Engineer: The target is a DUF433 domain-containing protein from candidate division MSBL1.

Target sequence: MSETVKEAKIVKDEKMGGAARLEGTRVRVMDIVKKYEILGYSAEEISQAFGVSVKDVFDALSYYQDHREEVRSEIREQRDFVEKYRSSAET

Starting nanobody, numbered sequentially: QVQLQESGGGLVQAGGSLRLSCAASGNTGSLDAMGWYRQAPGKEREFVAGIVGFDTIYADSVKGRFTISRDNAKNTVYLQMNSLKPEDTAVYYCAAARRREDESYWGQGTQVTVSS

In silico complex, binder last:
Amino acid sequence: MSETVKEAKIVKDEKMGGAARLEGTRVRVMDIVKKYEILGYSAEEISQAFGVSVKDVFDALSYYQDHREEVRSEIREQRDFVEKYRSSAET
Amino acid sequence: QVQLQESGGGLVQAGGSLRLSCAASGNTGSLDAMGWYRQAPGKEREFVAGIVGFDTIYADSVKGRFTISRDNAKNTVYLQMNSLKPEDTAVYYCAAARRREDESYWGQGTQVTVSS
């Protein structure tokens, strides 16, 4: 039996640029936090929007509470990247 | 490292619709952004629409007429173009980028021609 215990569904690896995500999905913690905290969606609405369980949503929000600046930094980085991508027609 | 293949361009009358596809292959892990740019003859290439993560972004000139979507299983992005106008005539390029790279990946382009 492996004695390595991962956090349940939250992983950080090279997928999704190293952002924390639900294991086995492309859904990042930051994606859930944006809908919950900024857009005001309920956990059930987020579950339906992303095709993940309500438990997965709460696991991501729990991770966020322990890693607030990490996740907020990821949200800011994506906003900056969106602007760079939108403006980078010639590169 | 990453190859982008566009399809779905063609000739259509004003008011008509077209659906563009762009399939990504190669080292496609961590492609954070995929989307579309266009270039009309004699003009600079301009942004049309993109997906970054789960966020969609549109140029003001196409909002409400174009819809971008992505099939993650196929690494393919689609551009549904409705209510086409002659000013939409251009070569449409698929583009992709990773968050932590300065370089973008580009397709060869597909011609869209909208006749009045």
């Amino acid at each position: 039996m492996s004695e390595t215990v991962k956090e349940a569904k939250i992983v950080k690896d090279e997928k999704m640029g190293g952002a924390a995500r639900l294991e086995g999905t492309r859904v990042r913690v930051m994606d859930i936090v944006k809908k919950y905290e900024i857009l005001g969606y309920s956990a059930e609405e987020i579950s339906q929007a992303f095709g993940v369980s309500v438990k997965d949503v709460f696991d991501a929000l729990s991770y966020y509470q322990d890693h607030r600046e990490e996740v907020r930094s990821e949200i800011r980085e994506q906003r900056d990247f969106v602007e760079k991508y939108r403006s980078s027609a010639e590169t | 490292q990453v190859q982008l293949q566009e399809s779905g361009g063609g000739l259509v009358q004003a008011g008509g619709s077209l659906r563009l596809s762009c399939a990504a292959s190669g080292n496609t892990g961590s492609l954070d952004a995929m989307g579309w740019y266009r270039q009309a003859p004699g003009k600079e290439r301009e942004f049309v629409a993109g997906i970054v993560g789960f966020d969609t972004i549109y140029a003001d000139s196409v909002k409400g007429r174009f819809t971008i979507s992505r099939d993650n299983a196929k690494n393919t992005v689609y551009l549904q173009m409705n209510s086409l106008k002659p000013e939409d005539t251009a070569v449409y390029y698929c583009a992709a980028a990773r968050r932590r790279e300065d370089e973008s990946y580009w397709g060869q382009g597909t011609q869209v021609t909208v006749s009045s």

Analyst: All structures here are models, and every effect on binding comes from computation rather than experiment.

Engineer: The first candidate makes S30R, A33L and G35E in the binder. What happens?

Analyst: Predicted binding is about level with the start. In CDR1, Arg30 reaches the target's Met16, Leu33 adds target Val82 to alanine's contacts with Phe81 and Tyr85, and Glu35 forms a salt bridge with target Arg86. But hydrogen bonds to the target's Tyr85 and Gln78 disappear, so the effects may cancel. The start remains the running best.

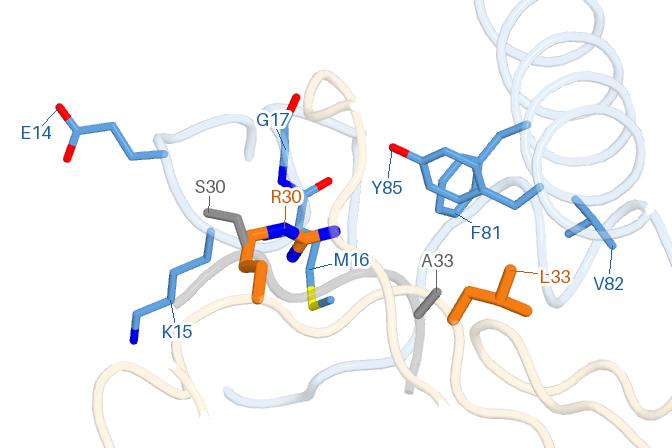
A33L and S30R near target Met16, Phe81, Val82 and Tyr85, with old side chains gray, new ones orange and target residues blue. Only one of the repeated predictions is pictured each time, with dashes for its possible hydrogen bonds; the text counts only contacts that most of the models share.

Engineer: What about L31V?

Analyst: It makes no appreciable difference to the prediction and isn't kept. Leu31 in CDR1 only grazes the target's Arg26, and the shorter valine has no lasting contact, so little seems to be at stake.

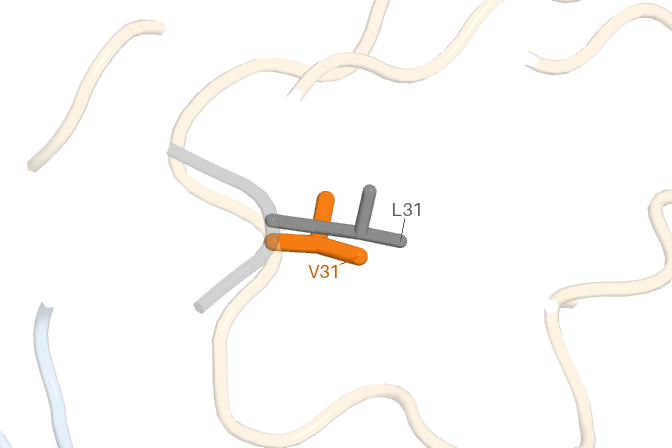
L31V, with no target residue close enough to be drawn.

Engineer: And V52K with D102G and S104G?

Analyst: That is a large predicted loss. In the running best, Val52 in CDR2 rests against the target's Gln78, Phe81 and Val82. In CDR3, Asp102 pairs with target Lys84, while Ser104 hardly reaches Thr91. The candidate has no reliable placement on the target, so its contacts can't be read or the blame divided.

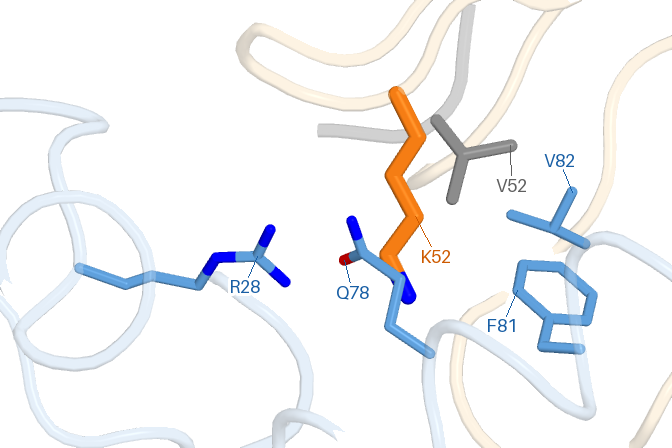
V52K laid onto the earlier design's pose, beside target Arg28, Gln78, Phe81 and Val82.

Engineer: How do D55A, R98N and D102E fare together?

Analyst: They bring a large predicted loss, with no trustworthy pose. Asp55 in CDR2 has a salt bridge to the target's Lys34 and a hydrogen bond to its Gln78, and alanine can supply neither. Glu102 retains the charge that pairs with target Lys84 but lengthens its reach, and Arg98 merely brushes target Phe81. Asp55 is a plausible cause, though it isn't isolated.

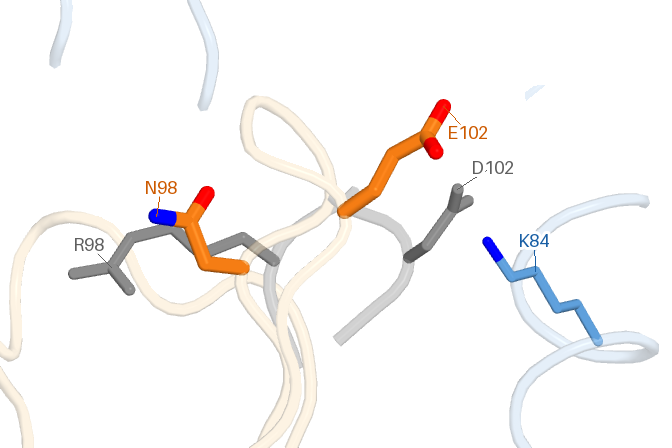
D102E and R98N laid onto the earlier design's pose, with target Lys84.

Engineer: Does A97R make a difference?

Analyst: The prediction is essentially unchanged, so the running best stands. Ala97 in CDR3 touches the target's Phe81 and Tyr85. Arginine keeps only Phe81, and the binder's Ala95 loses its backbone hydrogen bond to Tyr85. The contacts don't explain why this costs so little.

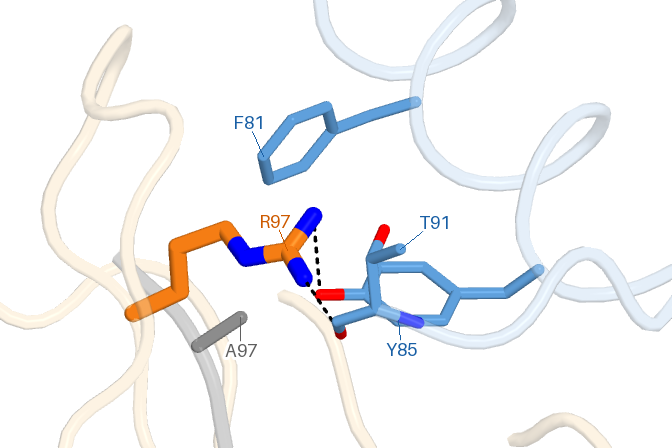
A97R with target Phe81, Tyr85 and Thr91.

Engineer: What does S30T do?

Analyst: Neither a gain nor a loss is predicted. Ser30 skims the target's Glu14 and Gly17, and threonine makes no persistent contact, suggesting that this side chain contributes little. Serine stays.

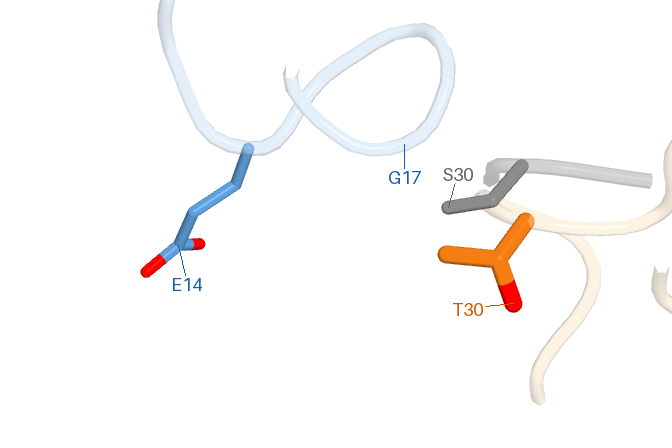
S30T near target Glu14 and Gly17.

Engineer: Next come V52P, R99K and S104F.

Analyst: The result is a predicted loss, without a dependable pose. The binder's Val52 hydrogen-bonds through its backbone to target Gln78, which proline, lacking a backbone NH, might disrupt. Arg99 in CDR3 engages the target's Gly17, Glu77 and Phe81, and lysine offers the same charge with fewer hydrogen-bonding options. Phe104 adds bulk at a marginal contact. Any of these could be responsible.

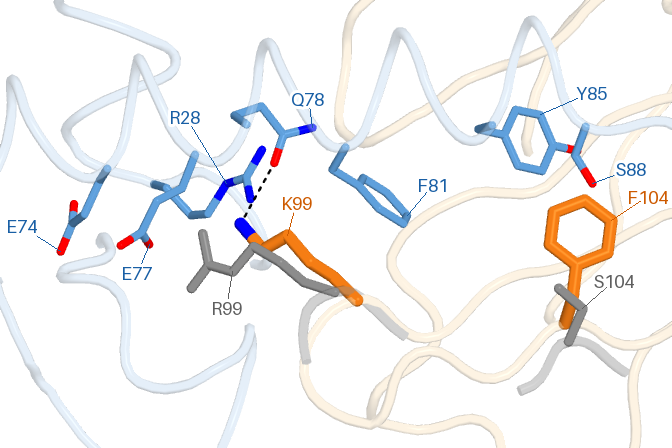
R99K and S104F with target residues including Glu77, Gln78, Phe81 and Tyr85.

Engineer: And V52K by itself?

Analyst: Alone it gives a predicted loss, milder than with the two glycines, and again no credible pose. Valine fits against the target's Phe81 and Val82, so a long, charged lysine probably suits that hydrophobic surface poorly.

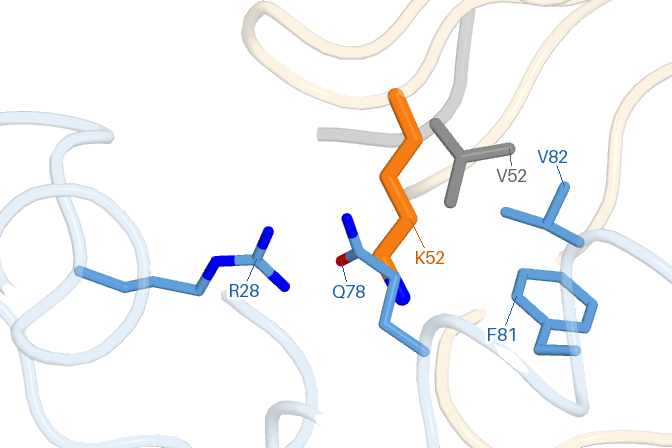
V52K laid onto the earlier design's pose, near target Arg28, Gln78, Phe81 and Val82.

Engineer: What comes of F54W?

Analyst: A predicted gain, making this the running best. Phe54 in CDR2 lies against the target's Arg26, Val27, Asp31 and Phe50. Tryptophan keeps the packing on Val27, Asp31 and Phe50 and adds a hydrogen bond to the Arg26 backbone, presumably through the ring NH that phenylalanine lacks. That seems to outweigh the binder's Asn72 losing its hydrogen bond to Arg26.

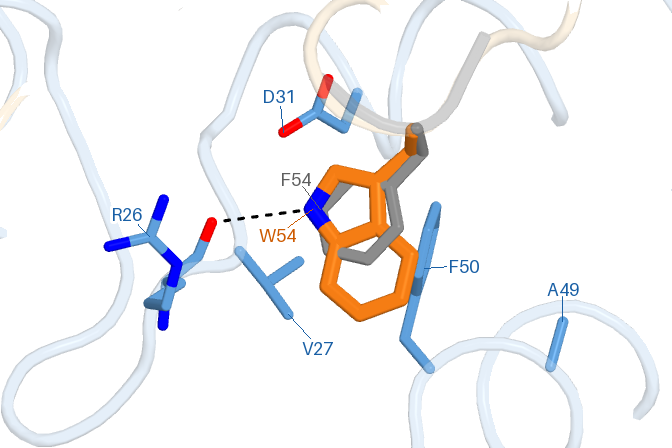
F54W among target Arg26, Val27, Asp31 and Phe50.

Engineer: On that design, what about S30N, W54R and I57L?

Analyst: Together they produce a predicted loss, despite new polar contacts. Asn30 bonds to the target backbone at Glu14, Met16 and Gly17. Arg54 preserves tryptophan's contacts and adds a salt bridge to target Asp31. However, Leu57 in CDR2 keeps target Val82 but gives up Arg86, and the binder's Val52 and Asp55 lose contacts with target Gln78. No single change can be blamed, but extra polar bonds evidently don't guarantee a better prediction.

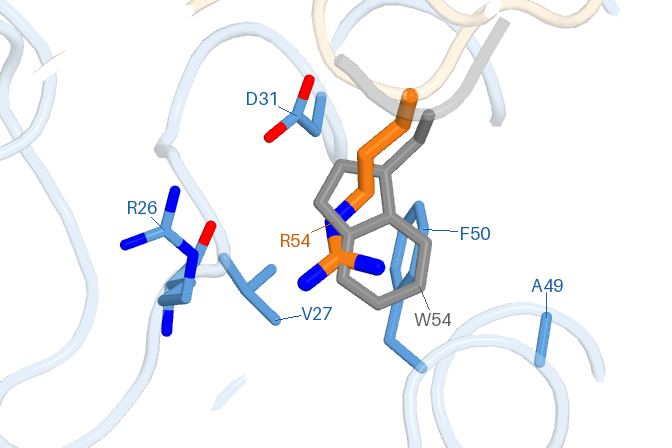
W54R among target Arg26, Val27, Asp31 and Phe50.

Engineer: How does D55W compare with the running best?

Analyst: It comes out as a predicted loss. Tryptophan spreads over the target's Asp31, Lys34, Lys35 and Leu39 and hydrogen-bonds to Asp31, but forfeits aspartate's salt bridge to Lys34 and bond to Gln78. The binder's Tyr37 also loses a hydrogen bond to target Ser88. Beside these lysines, a small acid appears more useful than a broad ring.

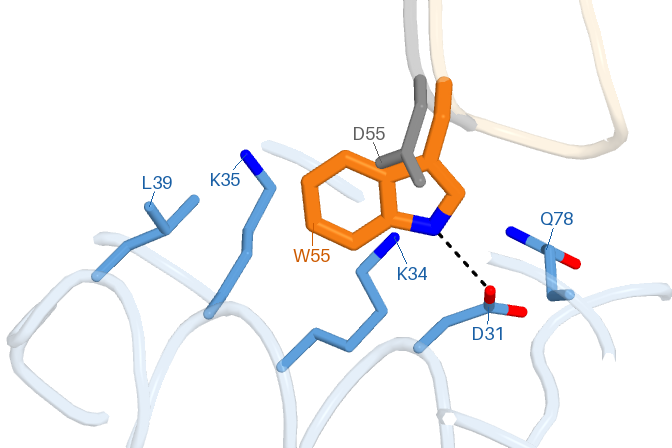
D55W with target Asp31, Lys34, Lys35, Leu39 and Gln78.

Engineer: And G53T?

Analyst: The models give a predicted loss. Gly53 in CDR2 scarcely meets the target's Arg28, whereas threonine presses against it and hydrogen-bonds to target Gln78. Meanwhile the binder's Val52 stops packing against Gln78, and its Arg100 and Asp102 lose salt bridges to target Glu77 and Lys84. Adding a side chain here may nudge the surrounding loops out of place.

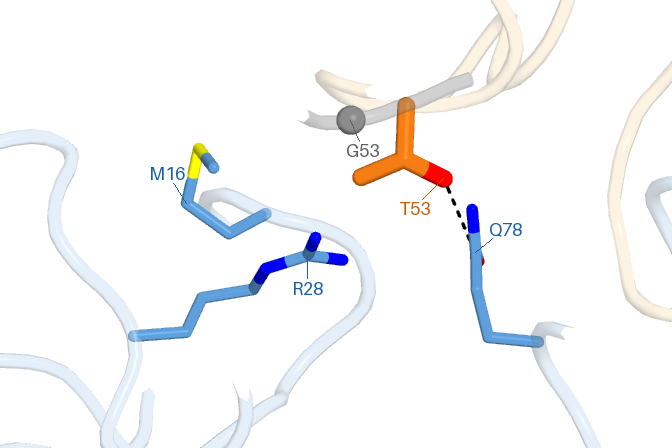
G53T near target Met16, Arg28 and Gln78.

Engineer: What is the effect of A33P?

Analyst: It yields a large predicted gain and becomes the running best. Proline touches the target's Phe81 and Tyr85, as alanine does, but the binder shifts. Its Leu31 backbone now bonds to target Arg26, its Phe47 reaches Ala89, and its Val52 reaches Tyr85. In exchange, binder Asp32 leaves Phe81, and binder Gly35 and Tyr37 lose hydrogen bonds to Tyr85. Proline's compact ring may both fit the aromatic surface and hold CDR1 in a favorable shape.

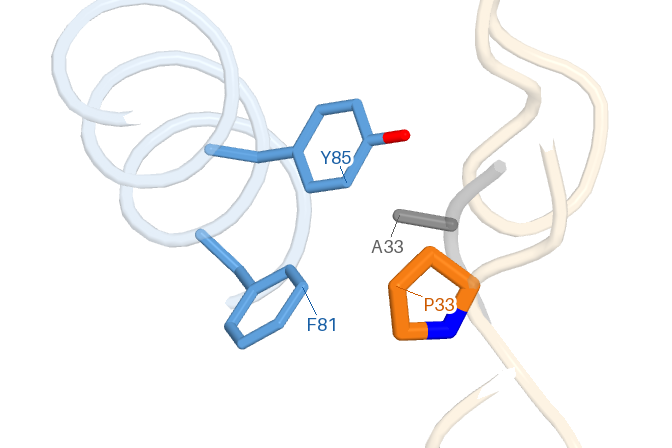
A33P against target Phe81 and Tyr85.

Engineer: What if that position then takes P33Y?

Analyst: A large predicted loss follows. Tyrosine still contacts the target's Phe81 and Tyr85, but the pose moves again. Some earlier contacts return, while the binder's Leu31 loses its bond to target Arg26 and its Phe47 trades Tyr85 and Ala89 for Arg86. Tyrosine's bulk and freer backbone probably can't sustain the arrangement proline supports.

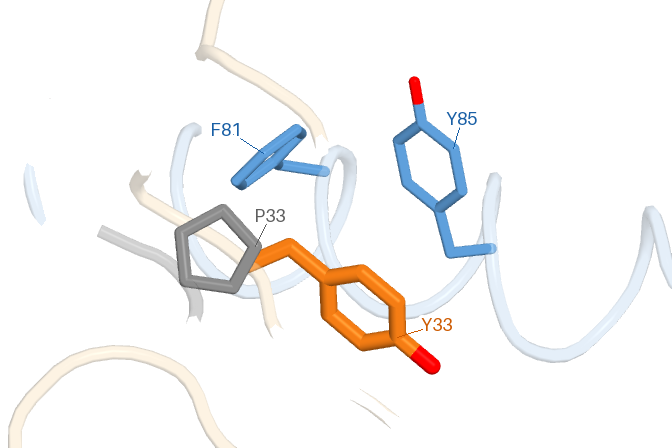
P33Y against target Phe81 and Tyr85.

Engineer: And W54Y?

Analyst: That change is a predicted loss. Tyrosine retains the target's Val27, Asp31 and Phe50 but neither packs against Arg26 nor bonds to its backbone. Its hydroxyl seems poorly placed to stand in for tryptophan's NH, so being aromatic isn't enough.

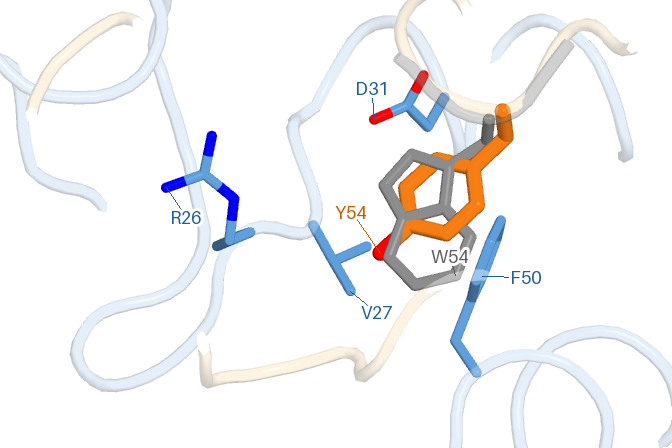
W54Y among target Arg26, Val27, Asp31 and Phe50.

Engineer: How about L31V, T56A and I57V together?

Analyst: They give a predicted gain, and all three enter the running best. The contacts don't show why. Val31 only grazes target Arg26, where leucine has a backbone hydrogen bond. Position 56 in CDR2 has no stable contact before or after, and Val57 meets the target's Tyr85 and Arg86 just as isoleucine does. L31V alone is neutral on the starting design, but that pose differs, so credit stays with the group.

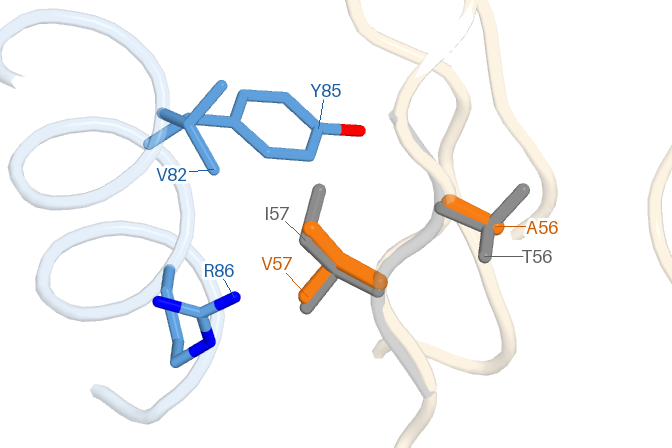
I57V and T56A near target Val82, Tyr85 and Arg86.

Engineer: What happens with G29L, D55G and R99N?

Analyst: The outcome is a large predicted loss, with no convincing pose. In the running best, Gly29 in CDR1 bonds backbone to backbone with target Met16, an approach leucine might crowd. Glycine at 55 removes the side chain that engages the target's Lys34, Gln78 and Val82. Asparagine at 99 may be too short to replace arginine against target Gln78 and Phe81. Their separate costs are unknown.

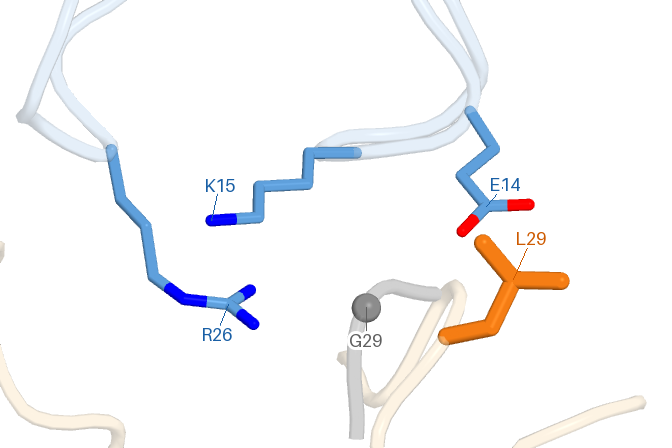
G29L laid onto the earlier design's pose, near target Glu14, Lys15 and Arg26.

Engineer: And P33G?

Analyst: Glycine causes a large predicted loss. It loses the target's Tyr85 and hardly touches Phe81, and the binder shifts. Its Val52 gives up Tyr85 and the backbone bond to Gln78, and its Asp55 leaves Val82. New contacts, including a salt bridge from binder Arg100 to target Glu77, don't compensate. Removing proline's ring probably sacrifices both packing and rigidity.

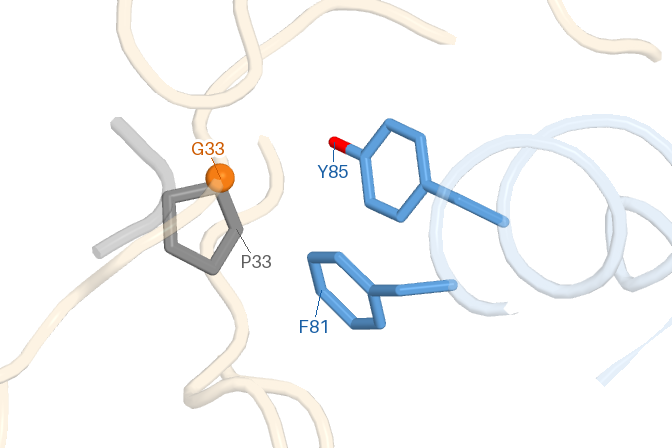
P33G beside target Phe81 and Tyr85.

Engineer: Which design is best overall?

Analyst: The one carrying L31V, A33P, F54W, T56A and I57V. It shows a large predicted gain over the start, and its interface is confidently modelled.

Its sequence is: QVQLQESGGGLVQAGGSLRLSCAASGNTGSVDPMGWYRQAPGKEREFVAGIVGWDAVYADSVKGRFTISRDNAKNTVYLQMNSLKPEDTAVYYCAAARRREDESYWGQGTQVTVSS

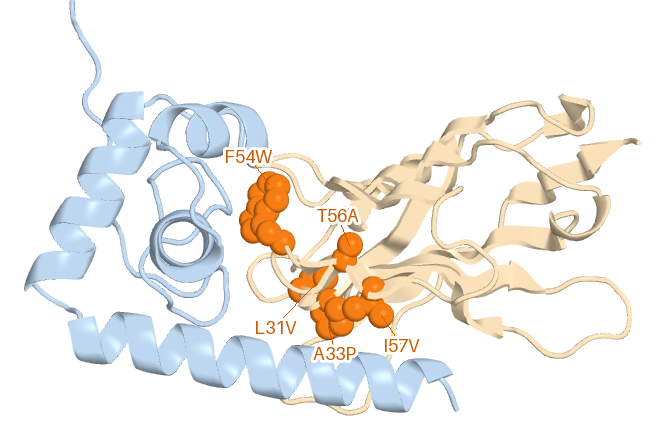
The whole final complex, with the target pale blue, the binder pale orange and side chains that differ from the start as orange spheres.

Engineer: So what does this target want from a binder?

Analyst: The predictions favor compact, nonpolar side chains against the target's helical surface around Phe81, Val82 and Tyr85. The binder supplies Pro33, Val52 and Val57 there, alongside framework Phe47. At 54 they favor tryptophan, which covers target Val27, Asp31 and Phe50 while bonding to the Arg26 backbone. At 55 they favor aspartate, facing target Lys34 and Gln78.

The binder's Thr28, Gly29 and Asn72 add backbone bonds to the target loops at Arg26 and Met16, and its Arg99 meets Gln78 and Phe81. These look worth preserving, though none is changed in isolation.

The predictions argue against tyrosine or glycine at binder position 33, lysine at 52, threonine at 53, tyrosine at 54 and tryptophan at 55. They also discourage adding a local contact at the expense of the surrounding fit.